How can a small protein grip a sheet whose oily side chains lie among polar groups and charged loops? It must cover the oily ones without crowding their neighbours or burying a charge unpaired. That is the problem posed by this site on a DUF6265 domain-containing protein from Sphingomonas. Every structure here is computed, and every verdict on binding comes from a prediction of the interface rather than a measurement.

Target: MLLLLASLTLDARQPDLGWLAGHWCTEPKNGTVICDSWAPMDKGVMHGKNISRTGGTVRTNETMTITVDELGMVFHAEPANQAPGDFRMATFDPAARSVTFEERSHDYPQRVRYRREGEKLLAEISMLDGSKAVRWTFHRTLE

Starting binder, 72 residues, and initial running best: FLLAALLAILMGGDDDGEDSKEYKKALAELVKAYQAGEKGITVKIDDQEYYVPLPPNSKEMDKAQKQYEKNR

Predicted structure:
Amino acid sequence: MLLLLASLTLDARQPDLGWLAGHWCTEPKNGTVICDSWAPMDKGVMHGKNISRTGGTVRTNETMTITVDELGMVFHAEPANQAPGDFRMATFDPAARSVTFEERSHDYPQRVRYRREGEKLLAEISMLDGSKAVRWTFHRTLE
Amino acid sequence: FLLAALLAILMGGDDDGEDSKEYKKALAELVKAYQAGEKGITVKIDDQEYYVPLPPNSKEMDKAQKQYEKNR
Repeated sequence: MLLLLASLTLDARQPDLGWLAGHWCTEPKNGTVICDSWAPMDKGVMHGKNISRTGGTVRTNETMTITVDELGMVFHAEPANQAPGDFRMATFDPAARSVTFEERSHDYPQRVRYRREGEKLLAEISMLDGSKAVRWTFHRTLE
Repeated sequence: FLLAALLAILMGGDDDGEDSKEYKKALAELVKAYQAGEKGITVKIDDQEYYVPLPPNSKEMDKAQKQYEKNR
């Protein structure tokens, strides 16, 4: 039955961030590599971690989650030595492999954006209007 | 948010070469702005601009300040 096929596919109302999962690292800069890693979605949560690696020493800069709720997804960041922050999903474009999370009440950042281009992951933080943008390019690596 | 990552880059090298001097200079700019109580500053590293918010009582900036003092 055609209706049964429709019921077997993931609904467009449940965002699929499977393209974000992986281990993603920058090119070295001043002897340091920055990596984002994201576990696949499991029971409504993706777990993430941002690390730096310098000369064999690894430090965790931030842990993160993306959690599914009725309105979409929430990005939660826990910097190692700062207060945590929440950003609600504002846009989701599965064809472009792009997602944006926003919180207007923060001083900075107010927007977190991810986009995947092949084996590159592009991350950007900024104000809501795109000003004060800081951009990171990660390349997929093996774990 | 990404402040710790930027600081890891600025403080990462042990090399006294010309490239190390650029990162040490950027670190000094950040620390001086933090000490002056500025809300944020834009620094330029490798032809890219980075906006860096500088909240008061930042543990990351306290670490950066210690490194700046060692560099002096």

Each mutant is made from the running best and compared with it.

What happens with Y51W, where binder Tyr51 lies on a strand against target Tyr108 and Lys132? The modelled interaction gets weaker. Tryptophan keeps both partners and binder Gln48 gains a backbone partner in target Arg135, but binder Leu2 leaves target Ile125. The larger ring may shift the binder's seating.

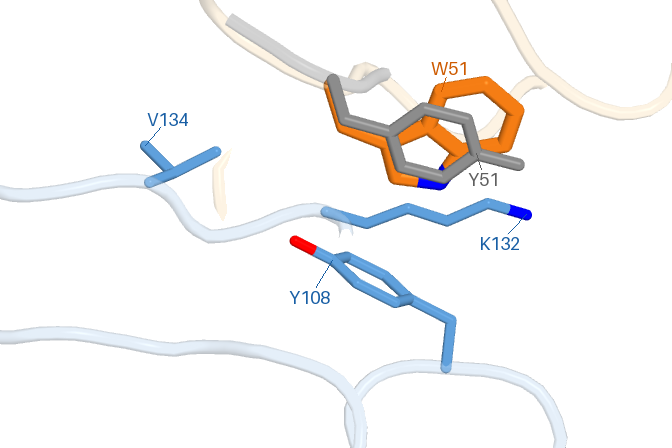
Y51W, with the old side chain gray, the new one orange, and target Tyr108, Lys132 and Val134 blue. Dashes in these pictures mark polar contacts in a single prediction; the description keeps to bonds found in a majority of the models.

How does L2F+L10Y fare, given that binder Leu2 rests on target Ile125 and Trp136, while Leu10 grazes target Asn30? Predicted affinity is far lower, and no reliable placement emerges. Either ring could crowd the interface.

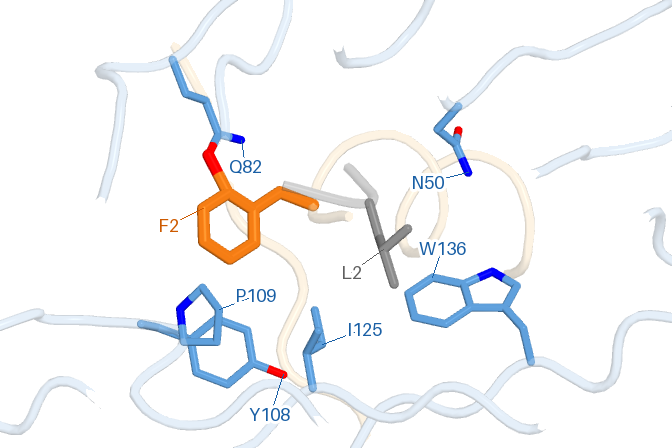
L2F near target Ile125 and Trp136.

What about I9L+Y51E? Binder Ile9, in the first helix, meets target Lys29, Thr32, Ile34 and Trp136, and Tyr51 covers target Tyr108 and Lys132. The predicted loss is large and the pose uncertain. Leucine branches differently and glutamate replaces a ring with charge, so either could spoil the packing.

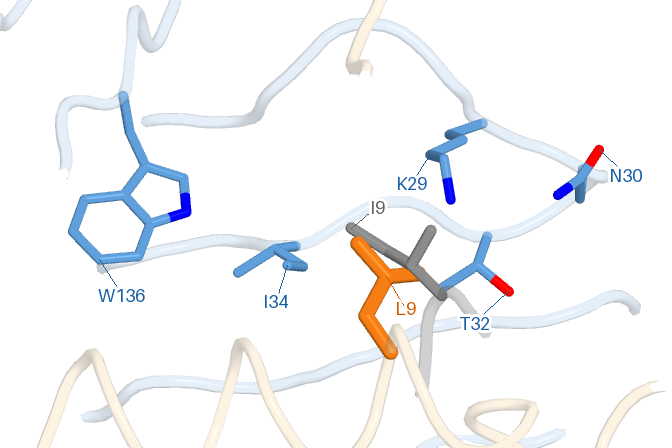
I9L among target Lys29, Thr32, Ile34 and Trp136.

What does A4Y do where the first helix sets binder Ala4 against target Asn61? The modelled interaction gets much weaker, with no dependable pose. Probably the helix lies too close to the sheet to accommodate a ring.

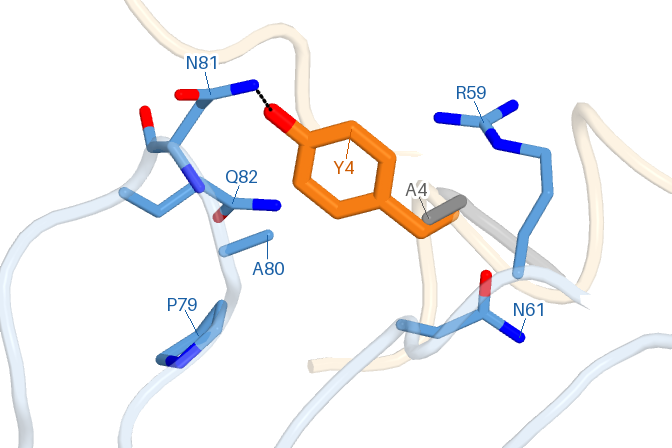
A4Y near target Arg59, Asn61 and Gln82.

Where does I9D+Y23Q+Y51E lead? Binder Ile9 sits by target Ile34 and Trp136, Tyr23 in the second helix by target Asn30, and Tyr51 by target Tyr108. Predicted affinity falls steeply and the placement becomes unclear. Burying charge against nonpolar surface is costly, though no one substitution can be blamed.

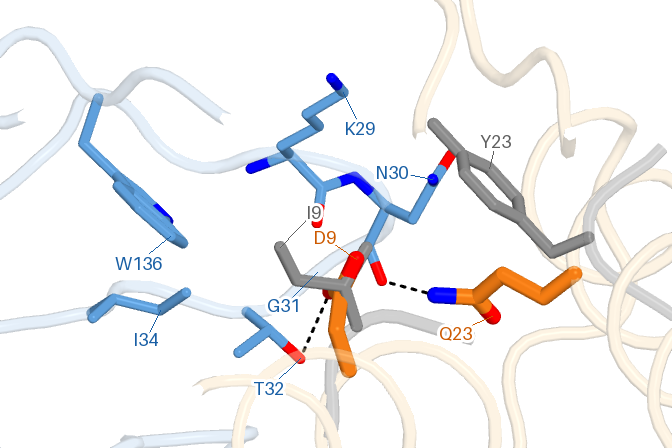
I9D and Y23Q near target Asn30, Ile34 and Trp136.

What follows from L2G, which removes the binder side chain touching target Ile125 and Trp136? There is a predicted gain, and this mutant becomes the running best. Glycine makes no lasting contact, but binder Tyr50 now reaches target Trp136. A more flexible N-terminus may let the rest settle more closely.

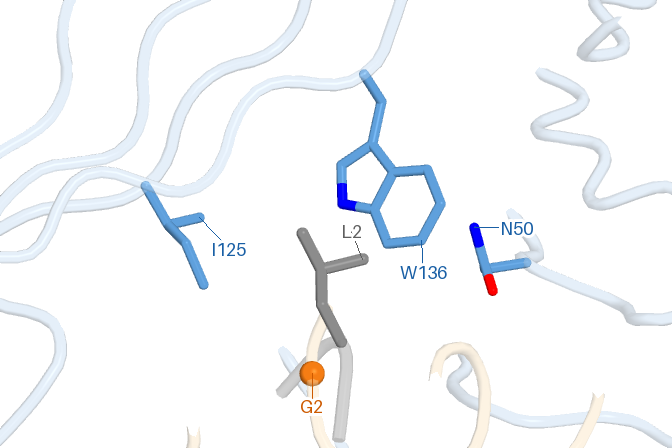
L2G near target Asn50, Ile125 and Trp136.

What comes of G17D+D19E, at binder loop and helix positions with no lasting target contact? Predicted affinity is essentially unchanged, so the running best stays. Neither new side chain engages the target, which probably explains the indifference.

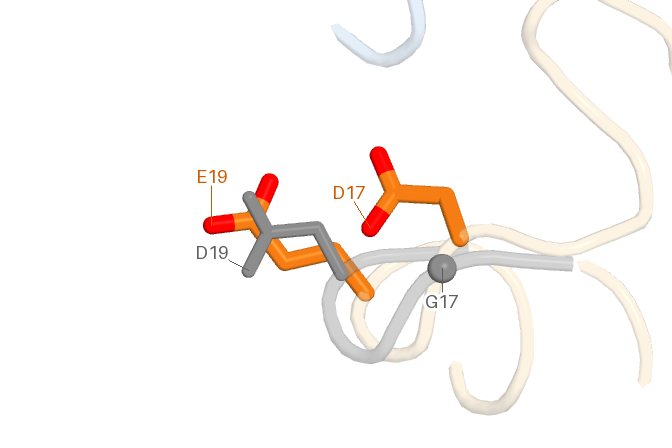
G17D and D19E, with no target residue near enough to draw.

How does I9Q play out, with binder Ile9 nestled among target Lys29, Thr32, Ile34 and Trp136? The modelled interaction gets weaker. Glutamine keeps the backbone hydrogen bond to target Asn30 but loses Trp136, as does binder Tyr50, and binder Asp46 loses its salt bridge to target Lys29. A polar amide seems a poorer fit for this oily patch.

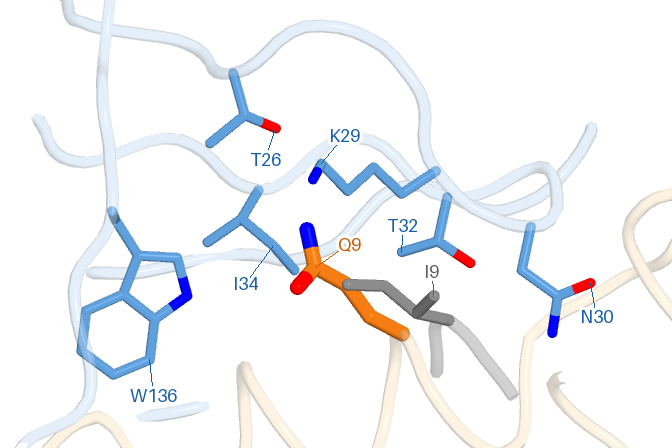
I9Q among target Lys29, Thr32, Ile34 and Trp136.

And G12Q+Q48W, when binder Gly12 skims target Asn30, Thr32 and Thr54, and Gln48 brushes target Arg135? A large predicted loss follows, without a trustworthy pose. Both substitutions add bulk, and the first may also disturb the turn after the helix.

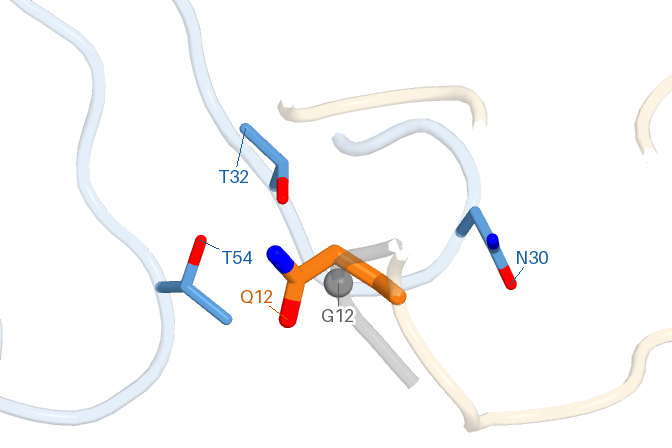
G12Q near target Asn30, Thr32 and Thr54.

What is the effect of Y23A+P55K, where binder Tyr23 leans on target Asn30 and the loop residue Pro55 has no stable partner? Predicted affinity is higher, and both substitutions carry forward. Ala23 still touches Asn30, now joined by binder Asp19, while Lys55 only grazes target Asp107. Target Lys29 trades its salt bridge with binder Asp46 for hydrogen bonds to binder Gln48 and Tyr50. Alanine may let the helix approach the loop, but lysine could also contribute.

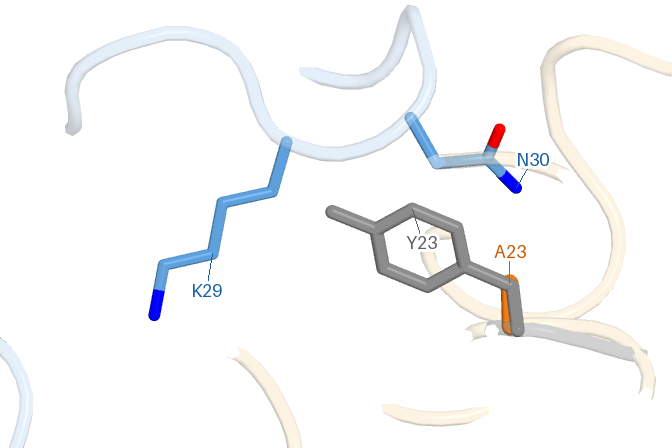
Y23A beside target Lys29 and Asn30.

What of D19Q+E49F+E60Y? Binder Asp19 touches target Asn30, Glu49 skims target Ala133 and Val134, and Glu60 in the third helix hydrogen-bonds to target Asn81. The modelled interaction weakens sharply. Gln19 leaves Asn30, Phe49 adds no packing, and Tyr60 touches Asn81 without the hydrogen bond. Target Lys29 reverts to its salt bridge. The lost polar contacts may together account for the drop.

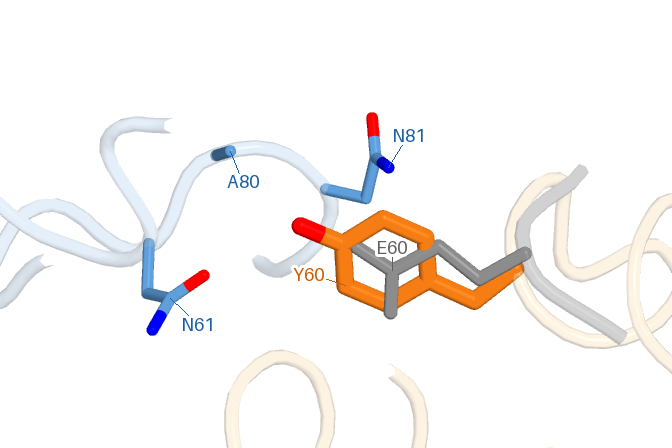
E60Y near target Asn61, Ala80 and Asn81.

How about F1M+A23Q, with binder Phe1 now against target Ala77, Pro79, Phe87 and Pro109, and Ala23 against target Asn30? Predicted affinity is much lower. Met1 lies instead by target Asn50 and Trp136. Gln23 keeps Asn30, but binder Asp19 loses it, binder Ala5 leaves target Trp136, and binder Gln48 releases target Lys29. Either substitution might have displaced the helices.

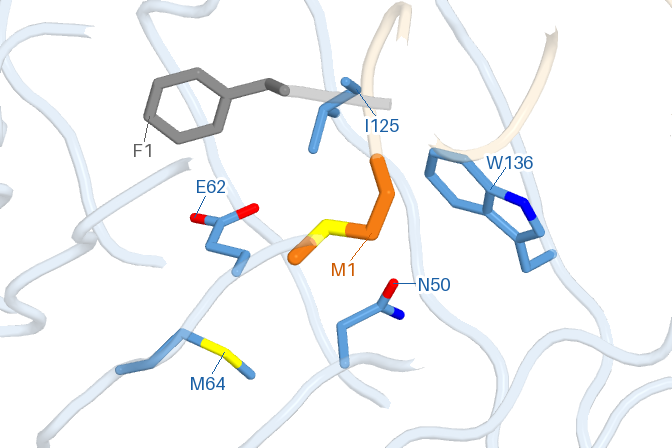
F1M near target Asn50 and Trp136, with the old binder laid onto the new pose.

What does F1A+A23N bring to those same contacts of binder Phe1 and Ala23? The result is a large predicted loss. Ala1 moves to target Trp136, Asn23 hydrogen-bonds to target Asn30, and binder Glu60 bonds to target Gln82, yet binder Asp19 again loses Asn30. New hydrogen bonds need not pay for a disturbed fit.

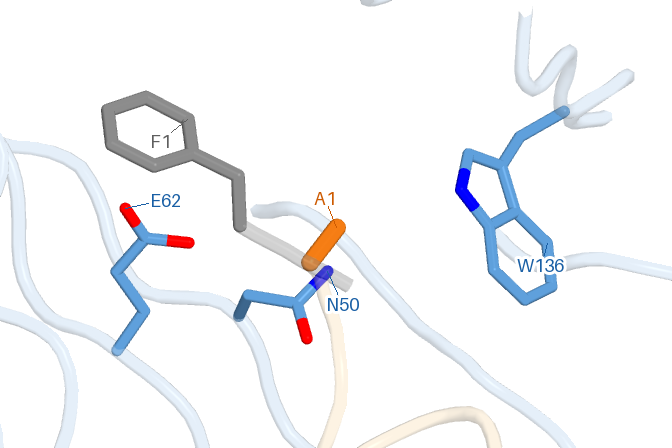
F1A near target Asn50, Glu62 and Trp136, with the old binder laid onto the new pose.

What happens under G12K+Y51R, where binder Gly12 just reaches target Asn30, Thr32 and Thr54, and Tyr51 adjoins target Tyr108 and Lys132? The modelled interaction gets far weaker, and the pose is unresolved. Arginine might repel Lys132, or lysine might crowd the turn.

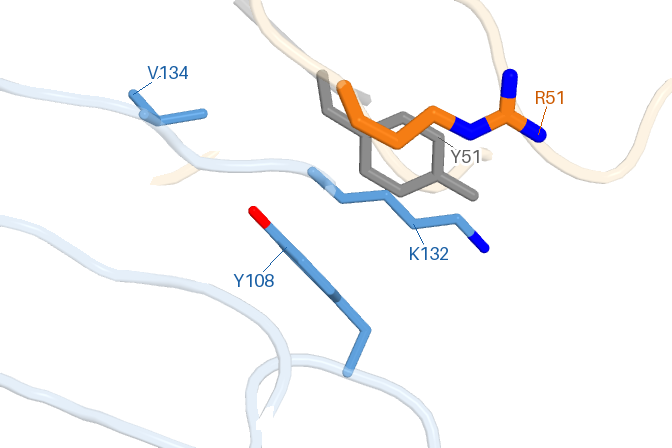
Y51R near target Tyr108 and Lys132, with the mutant laid onto the earlier design's pose.

How does F1A+Y51F compare, altering the binder rings beside target Phe87 and Tyr108, respectively? Predicted affinity holds about level, and the running best stays. Ala1 touches target Trp136, while Phe51 keeps target Tyr108 and Lys132. Unless the substitutions offset each other, both the Phe1 ring and the Tyr51 hydroxyl look dispensable, which casts suspicion on A23N in the earlier pair.

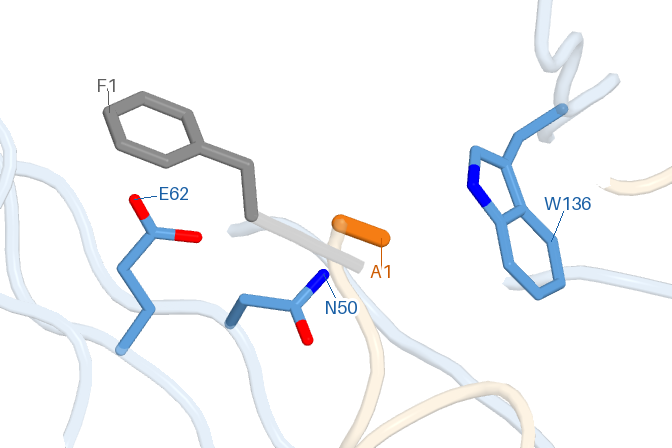
F1A beside target Asn50, Glu62 and Trp136, with the old binder laid onto the new pose.

What does G17D do alone, in a binder loop clear of the target? The modelled interaction stays much the same, and the substitution is not kept. Aspartate finds no partner, presumably remaining in solvent.

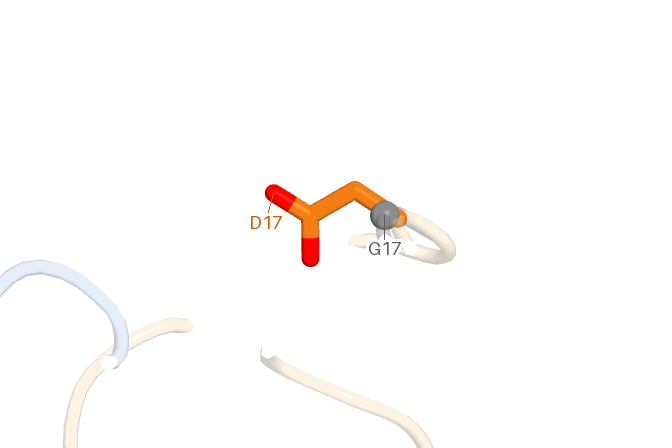
G17D, with no target residue close enough to show.

What results from F1D+A8V, when binder Phe1 lies by target Phe87 and Pro109, and the backbone of Ala8 hydrogen-bonds to target Thr32? Predicted affinity drops heavily, leaving no credible pose. Aspartate may be unwelcome on nonpolar surface, or branched valine may pry the helix away.

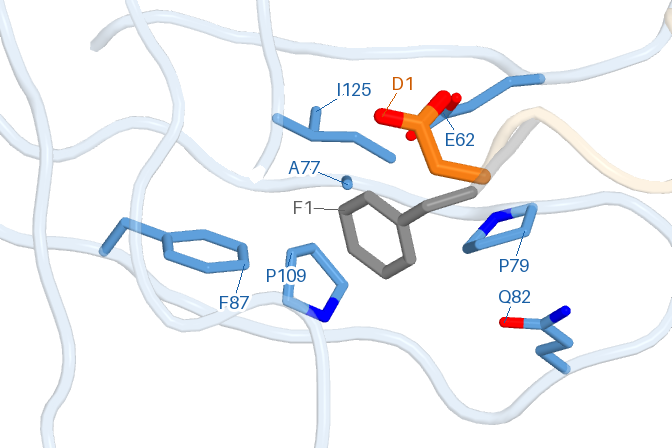
F1D near target Glu62, Phe87 and Pro109.

Where does D19E+I41V+V52A leave things, with binder Asp19 touching target Asn30, and the strand residues Ile41 and Val52 making no sustained target contact? The modelled interaction gets stronger, giving a new running best. Glu19 hydrogen-bonds to the Asn30 backbone, while Val41 and Ala52 stay off the target. Target Lys29 swaps its hydrogen bonds for the salt bridge with binder Asp46. Glutamate's reach may help now that Ala23 is in place, as D19E showed no benefit alongside G17D earlier, but the strand substitutions could matter too.

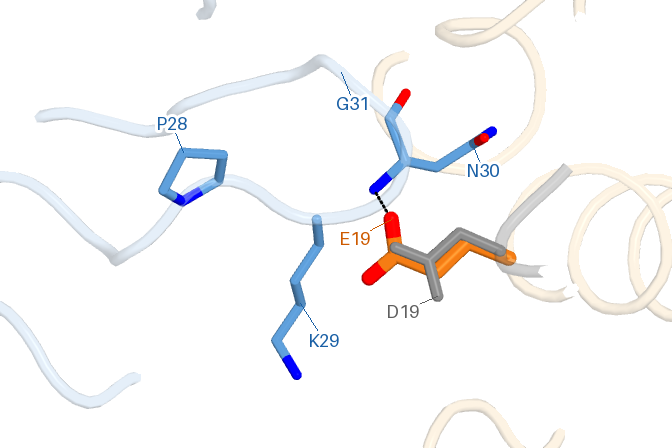
D19E beside target Pro28, Lys29, Asn30 and Gly31.

The best design overall carries L2G+D19E+Y23A+I41V+V52A+P55K. Its predicted affinity is far higher than the start's, and its interface is confidently modelled.

Final binder: FGLAALLAILMGGDDDGEESKEAKKALAELVKAYQAGEKGVTVKIDDQEYYAPLKPNSKEMDKAQKQYEKNR

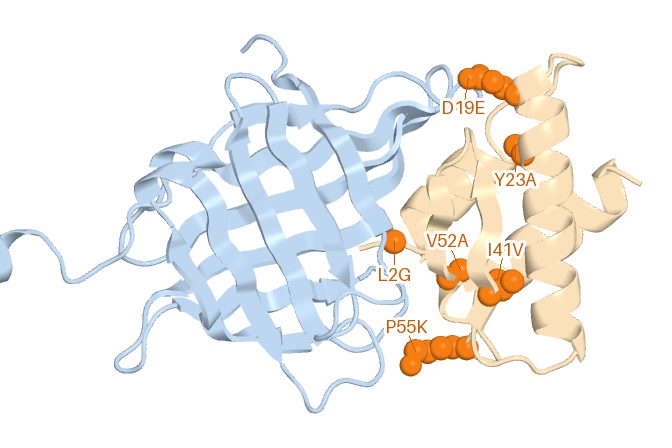
The final complex, target pale blue and binder pale orange, with side chains that differ from the start as orange spheres.

So what does this target want? The predictions favor a close-lying first helix, with small binder residues at 4, 5 and 8 and nonpolar Ile9 over target Ile34 and Trp136. Glycine is preferred to leucine at binder position 2. Binder Phe1 ends up against target Phe75, Val112 and Ile125, though its placement varies and its ring may be optional.

At the target's Lys29 and Asn30 loop, the favored arrangement has binder Gly13 bonding through its backbone, Glu19 reaching Asn30, Ala23 close by and Asp46 pairing with Lys29. On the binder's second strand, Tyr50 covers target Val134 and Trp136, while a six-membered aromatic ring at 51 and Pro53 meet target Tyr108.

The predictions argue most directly against tyrosine at binder position 4, glutamine at 9 and tryptophan at 51. Charge at 1, 9 or 51, added bulk at 8 or 12, and amides at 23 also look best avoided, although that evidence comes only from combined substitutions.